# Reshaping a minibinder for a Sphingomonas acyl-CoA thioesterase

The target was an acyl-CoA thioesterase from Sphingomonas.

Target sequence: MLGHINNVAMAALFESGRVRFNKAMDLSGWHGHRWLVAKVEINYLAEGHFPGDVEIATGVGDIGTRSWYLLSTAFQNGEPIATCDTVIVMSGGVNATALPLEFRAGLEAHRIRRG

Starting binder: SELIKEFKKEFEELVKFVNENNIETLKIMAGGFKFSIDKEDFEKNPEEYEKKFIEFEKKVLEKLKQ

Predicted complex (target, then binder):
């Protein structure tokens, strides 16, 4: 037995973390615009084990003109076991060439660096 | 085998997750190995992606048994 959390379960945990983060930070959407998940990249750093609680921490990474990263780390027993880099693209709206300034400021307020 | 059936089931669930979330690219890296789904390319070659996923899982499993 591998003791792994399977890929779909881990992806769902990271997604749940992003949803909670976006809701808590009022980053879930912008009137007249849509969020598209362009990329999800999961990197396993160590073996996760069953049974065991997993904690997810999420923050904002690099912010582009119309896109931004959400950077998540999964912890088990205080140790990082996986990361998830998510690229979100804002789509829709008339003349949507750049992020609305207020929304960008919200992203900047929660920006982190992953070391 | 039961292991292969489990990997196929996980792959089906992973593809469903990608589709339900409209993810353009999903990448997974473990044990020095990597696997990825590009949604547009997957739609042209689904059986190749399943084969690659099973190979990826086998390699990761073998690495962890060391």
């Amino acid at each position: 037995m591998l003791g792994h959390i399977n890929n779909v379960a881990m992806a769902a945990l990271f997604e749940s973390g992003r949803v909670r983060f976006n809701k808590a930070m009022d980053l879930s959407g912008w009137h007249g615009h849509r969020w598209l998940v362009a990329k999800v990249e999961i990197n396993y750093l160590a073996e996760g084990h069953f049974p065991g609680d997993v904690e997810i921490a999420t923050g904002v990474g690099d912010i582009g003109t119309r896109s931004w990263y959400l950077l998540s780390t999964a912890f088990q027993n205080g140790e990082p076991i996986a990361t998830c880099d998510t690229v979100i693209v804002m789509s829709g709206g008339v003349n949507a060439t750049a992020l609305p300034l207020e929304f960008r400021a919200g992203l900047e307020a929660h920006r982190i660096r992953r070391g | 085998s039961e292991l292969i059936k489990e990997f196929k089931k996980e792959f089906e669930e992973l593809v469903k997750f990608v589709n339900e979330n409209n993810i353009e690219t999903l990448k997974i890296m473990a044990g020095g190995f990597k696997f990825s789904i590009d949604k547009e390319d997957f739609e042209k070659n689904p059986e190749e992606y399943e084969k690659k996923f099973i190979e990826f899982e086998k390699k990761v499993l073998e690495k962890l048994k060391q």

Every structure and every effect on binding described here came from computation, not from an experiment.

## The binder's strand and the loop leading into it

The first candidate changed Glu24 to Tyr in a binder loop. Glu24 made a backbone hydrogen bond with the target's Val37 and rested against its Ala38. Honestly, the Tyr24 mutant looked like a wash in the prediction. Tyrosine kept the same contacts, its ring apparently finding nothing extra to hold, and the starting design remained the current lead.

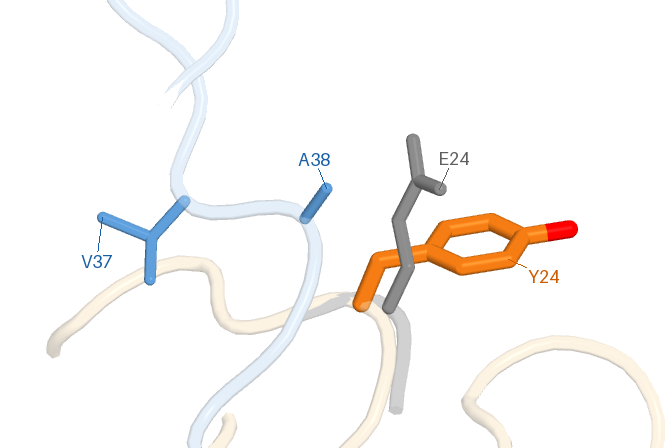
Glu24 to Tyr beside Val37 and Ala38, with the old side chain in gray, the new one in orange and target residues in blue. Only one of the repeated predictions is pictured each time, with dashes for its possible hydrogen bonds; the text follows the consensus of the predictions, so the two can differ.

The next substitution at this spot beside the target's Val37 and Ala38 was Glu24 to Thr. With threonine, the modelled association with the target seemed to deteriorate. The backbone bond and the touch on Ala38 both survived, so the contacts did not explain the loss. Glu24 stayed.

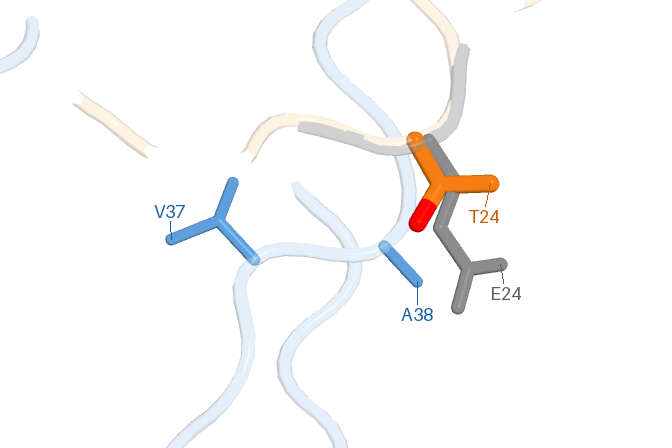
Glu24 to Thr, with the target's Val37 and Ala38.

On the binder's strand, Ile28 to Gln replaced a side chain that lay against the target's Asn7 and Tyr44. Our model suggested that this severely hindered recognition of the target. The binder could no longer be placed with confidence. A branched hydrocarbon suits the surface of a tyrosine, and a flexible, polar amide was probably a poor stand-in. Ile28 was kept.

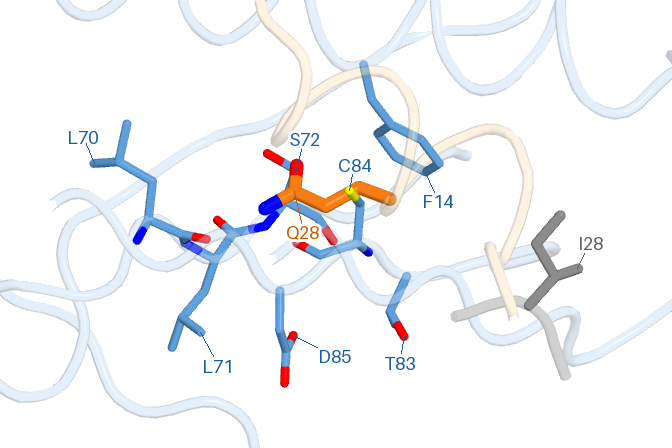
Ile28 to Gln, laid onto the earlier design's pose, with target residues including Phe14, Leu70, Ser72 and Asp85.

Near the start of that strand came Thr25 to Val. The threonine hydrogen-bonded through its backbone to the target's Ala38 and Val40 and leaned on Lys39. When introduced into this binder, valine was predicted to improve binding. It preserved those contacts, and an unfavorable approach between the binder's Lys27 and the target's Lys39, both positive, disappeared. Valine has threonine's shape with a methyl in place of the hydroxyl, which may have better suited the hydrocarbon stem of Lys39. This candidate became the current lead.

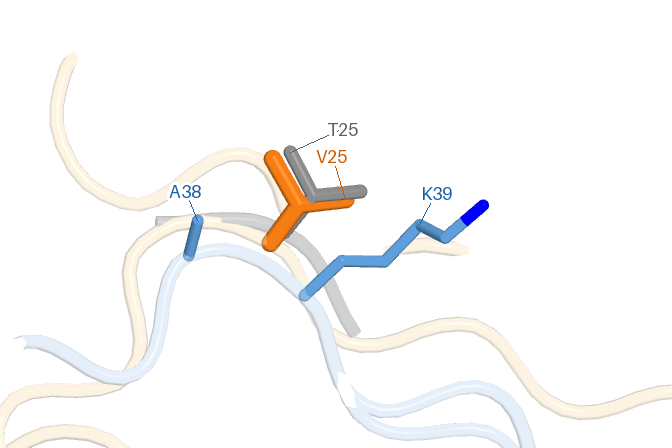
Thr25 to Val, with the target's Ala38 and Lys39.

Back in the loop, Glu24 to Phe again altered the residue adjoining the target's Val37 and Ala38. Honestly, the computed result looked like a step backward. Phenylalanine made the same contacts as glutamate, leaving no visible cause for the decline, and it was not adopted.

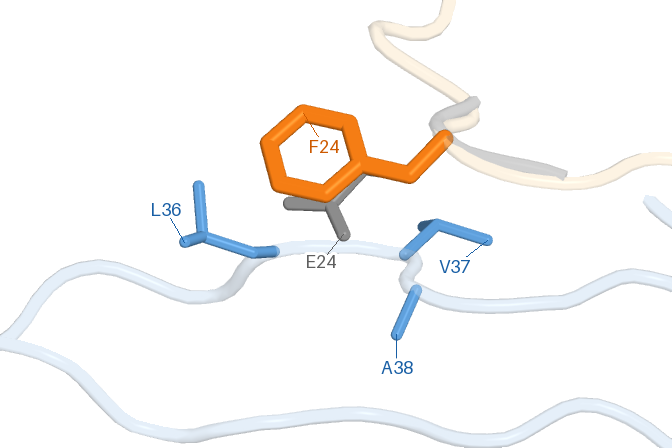
Glu24 to Phe, with the target's Leu36, Val37 and Ala38.

## The second and third helices

Phe42 to Met fell in the binder's second helix, where the phenylalanine had no lasting contact with the target. With methionine, the predicted association seemed to hold. The new side chain did not engage the target either, so exchanging these nonpolar residues probably mattered little to the interface. The current lead kept Phe42.

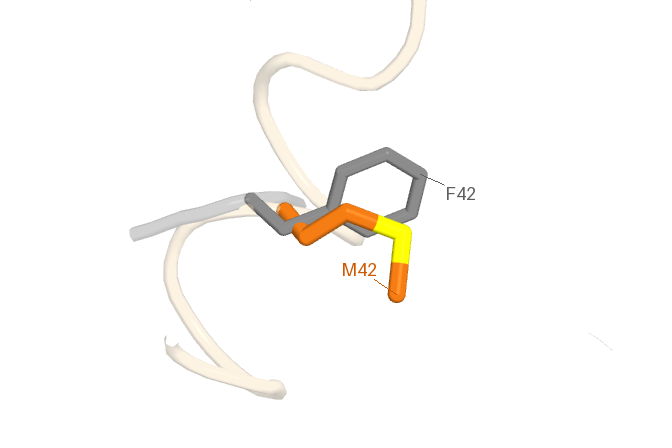
Phe42 to Met, with no target residue near enough to draw.

Leu64 to Glu changed the end of the binder's third helix. In the current lead, the leucine only grazed the target's Met1 and Glu47. Our model suggested that the substitution enhanced recognition of the target. Glu64 formed a hydrogen bond with the target's His4 and lay against Glu47. A carboxylate can accept a hydrogen bond from histidine, as leucine cannot, and that gain apparently outweighed any cost of sitting near another acid. Glu64 was carried forward.

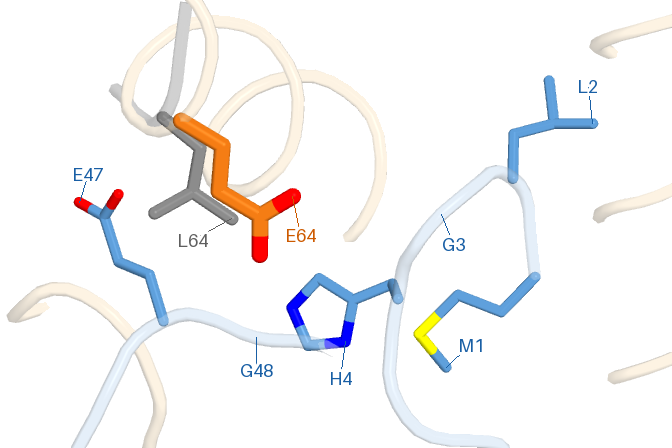
Leu64 to Glu, with target residues including Met1, His4 and Glu47.

## The strand near the target's Tyr44

Ile28 to Ala shortened the binder side chain that met the target's Asn7 and Tyr44. When introduced into this binder, alanine was predicted to impair binding severely. As with glutamine, no reliable bound arrangement emerged. Alanine is nonpolar but small, and glutamine is larger but polar, so the position seemed to need bulk and hydrophobicity together. Isoleucine remained.

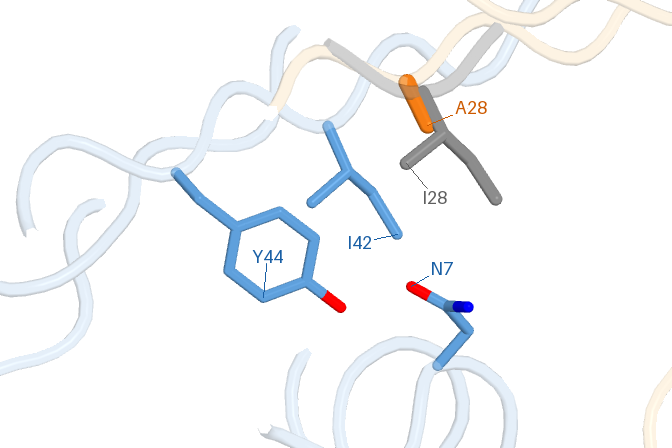
Ile28 to Ala, laid onto the earlier design's pose, with the target's Asn7, Ile42 and Tyr44.

Next door was Met29 to Glu. The binder's methionine lay across the target's Glu41 and Asn43, while its backbone paired with Ile42 and Tyr44. Honestly, the Glu29 mutant looked like a big step backward in the model. The backbone pairing held, but the side-chain packing was gone and a negative charge now sat near Glu41. Repulsion between the acids was the likely cause, and the substitution was dropped.

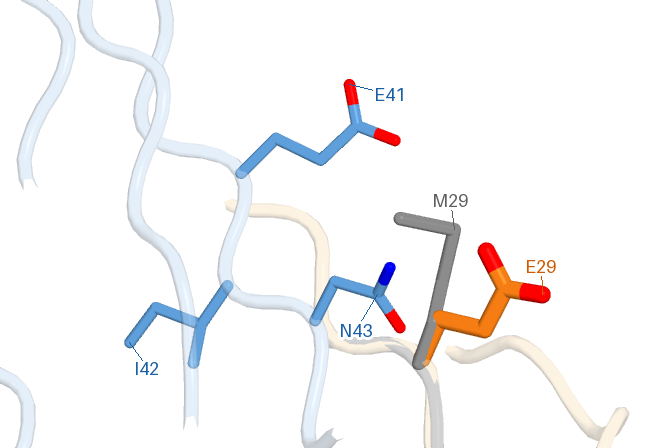
Met29 to Glu, with the target's Glu41, Ile42 and Asn43.

## The helices facing the target

In the binder's first helix, Phe17 to Thr replaced a ring that covered the target's Val8, Ala11 and Ala12. With threonine, the computed association seemed to deteriorate sharply. Thr17 had no persistent hold on the target, although the binder's Glu10 gained some packing against the target's Asn7. Those small helical residues offer a low, nonpolar surface that threonine was probably too short to reach. Phe17 stayed.

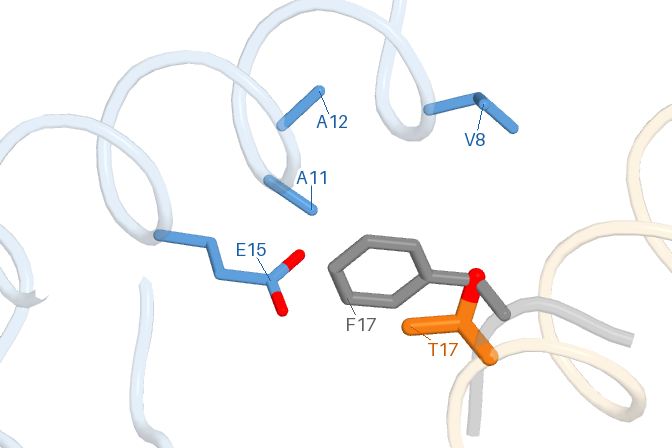
Phe17 to Thr, with the target's Val8, Ala11, Ala12 and Glu15.

Glu64 to Met revisited the binder residue that hydrogen-bonded to the target's His4 and touched Glu47. Our model suggested that this hindered recognition of the target. Methionine still reached Glu47 but made no bond to His4. Since both leucine and methionine fared worse than glutamate, the polar interaction seemed more valuable here than nonpolar contact. Glu64 was retained.

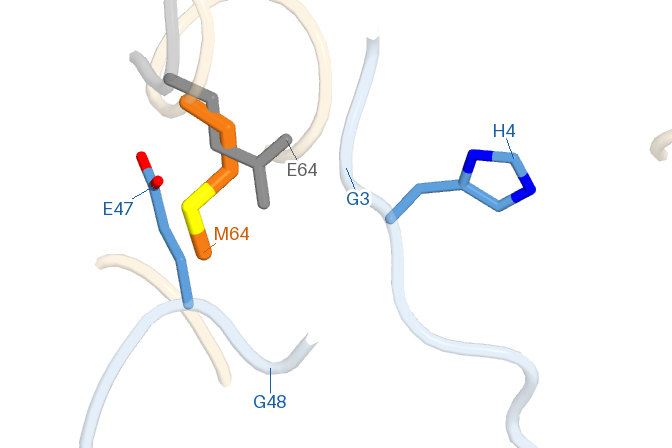
Glu64 to Met, with the target's Gly3, His4, Glu47 and Gly48.

Then came Glu10 to Ala in the binder's first helix. The glutamate hydrogen-bonded to both the backbone and the side chain of the target's Asn7. When introduced into this binder, alanine was expected to weaken binding greatly. It made no consistent contact with the target. A methyl group has neither the reach nor the oxygens for those bonds, which probably helped fix the helix in place. The current lead kept Glu10.

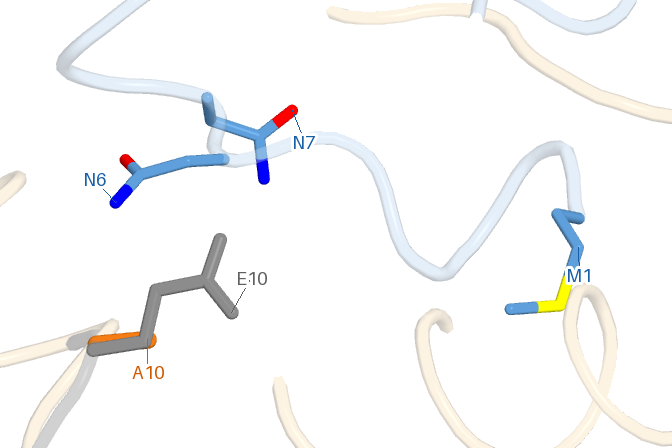
Glu10 to Ala, with the target's Met1, Asn6 and Asn7.

## The strand and its surroundings

Met29 to Asn returned to the binder side chain lying over the target's Glu41 and Asn43. Honestly, the Asn29 mutant looked like an improvement in the prediction. Asparagine hydrogen-bonded to both residues, stayed snug against Asn43 and kept the backbone pairing with Ile42 and Tyr44. The binder's Phe17 also picked up contact with the target's Glu15. A neutral amide can both donate and accept hydrogen bonds, so it likely matched this polar pair without glutamate's repulsion. This candidate became the current lead.

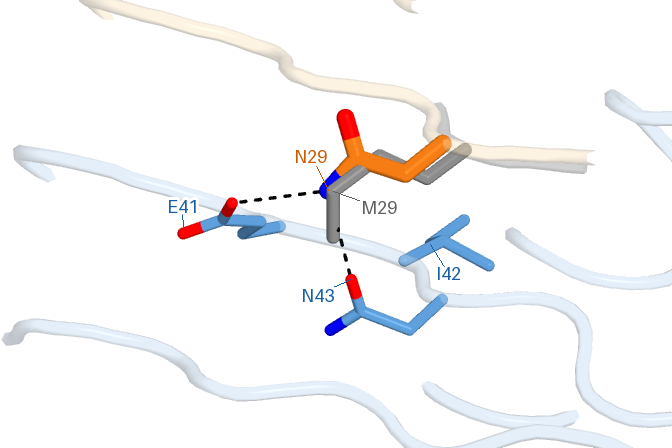
Met29 to Asn, with the target's Glu41, Ile42 and Asn43.

Asn22 to Gly removed a side chain from the binder's loop, at a residue that only brushed the target's Val37. With glycine, the modelled association seemed to hold. The same faint contact remained, suggesting that the amide had contributed little. Asn22 was left in place.

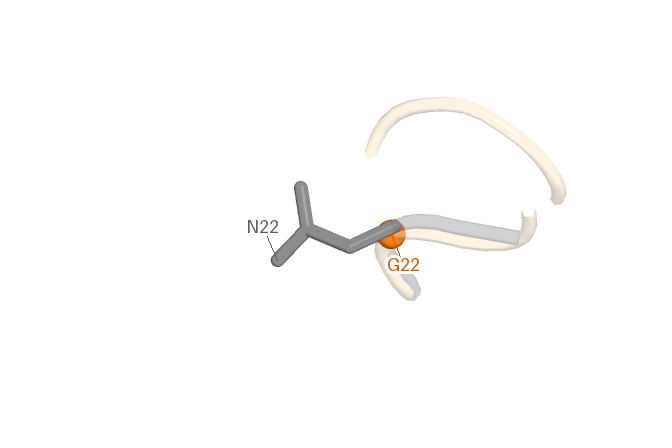
Asn22 to Gly, with no target residue close enough to show.

Phe7 to Tyr added a hydroxyl to a ring in the binder's first helix that had no regular contact with the target. Our model suggested that this did not appreciably affect recognition. Tyrosine made no lasting contact either, so its hydroxyl presumably found no partner across the interface. The current lead was unchanged.

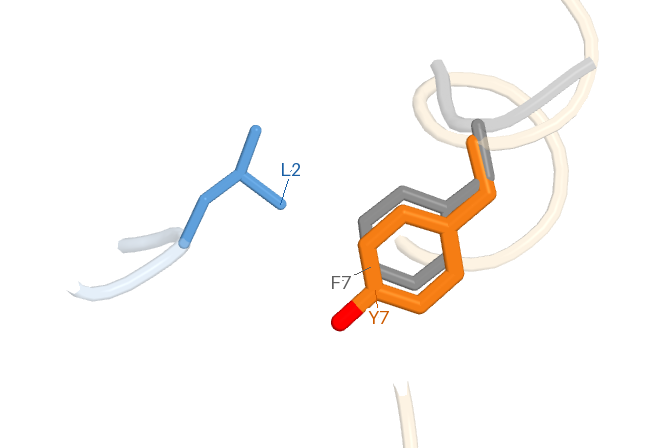
Phe7 to Tyr, with the target's Leu2.

On the binder's strand, Asn29 to Trp replaced the amide bonded to the target's Glu41 and Asn43. When introduced into this binder, tryptophan was predicted to impair binding heavily. It touched both residues and kept the backbone pairing and a hydrogen bond to Glu41, but lost the bond to Asn43. Elsewhere, the binder's Lys27 again came unfavorably near the target's Lys39, and its Phe17 lost contact with the target's Ala12. The bulky ring may have shifted the fit of the whole binder. Asn29 stayed.

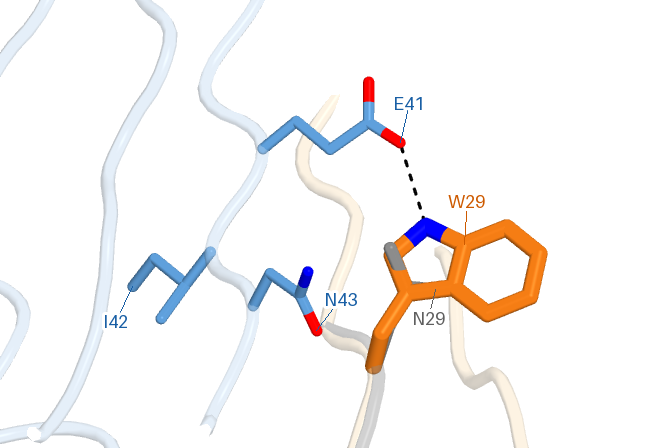
Asn29 to Trp, with the target's Glu41, Ile42 and Asn43.

Glu24 to Phe came up again, now in a binder carrying Glu64 and Asn29, with Glu24 still bonded to the target's Val37 and touching Ala38. Honestly, this time the computed result looked like a wash. The contacts were once more unchanged and did not explain why the same substitution had fared worse earlier. Glu24 was kept.

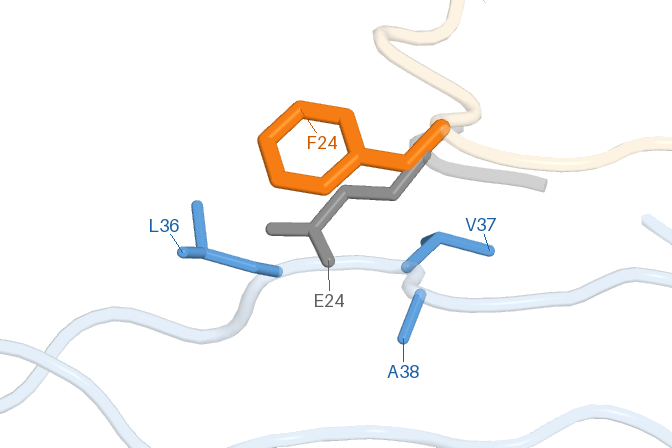
Glu24 to Phe in the later binder, with the target's Leu36, Val37 and Ala38.

Glu50 to Lys reversed a charge in the binder's third helix, at a position with no sustained target contact. With lysine, the predicted association seemed to hold. Lys50 also stayed clear of the target, probably too distant for its charge to matter, and it was not carried forward.

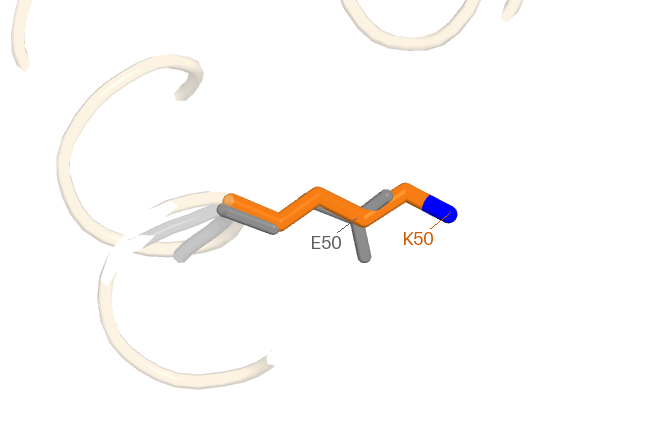
Glu50 to Lys, with no target residue within drawing range.

## What this target wants from a binder

The best design combined Thr25 to Val, Leu64 to Glu and Met29 to Asn. It was predicted to bind far better than the starting design, with a confidently modelled interface.

Final binder: SELIKEFKKEFEELVKFVNENNIEVLKINAGGFKFSIDKEDFEKNPEEYEKKFIEFEKKVLEKEKQ

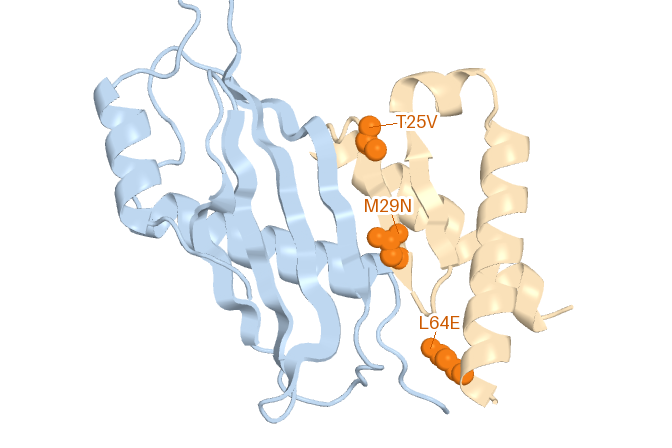
The final complex, with the target in pale blue, the binder in pale orange and the substituted side chains as orange spheres.

The predictions favored a binder whose residues 24 to 29 paired backbone to backbone with the target's strand from Val37 to Tyr44. Along that stretch, they preferred valine at binder position 25 against the target's Lys39, a bulky hydrophobic isoleucine at 28 against Asn7 and Tyr44, and a compact, neutral amide at 29 for Glu41 and Asn43.

From the binder's helices, they favored a large nonpolar ring at 17 over the target's Ala11 and Ala12, and a glutamate at 10 to hydrogen-bond with Asn7. Glutamate also did best at 64, though its bond to the target's His4 was not among the final model's contacts and is less certain. The binder's Leu14, Ile23, Leu26, Lys27, Ala30 and Glu57 completed the interface but were never varied.

The predictions argued most strongly against shrinking binder residues 10, 17 or 28, making 28 polar, or putting an acid or a very large ring at 29. Replacing Glu24 never helped and sometimes hurt, while the substitutions tried at binder positions 7, 22, 42 and 50 made little computed difference.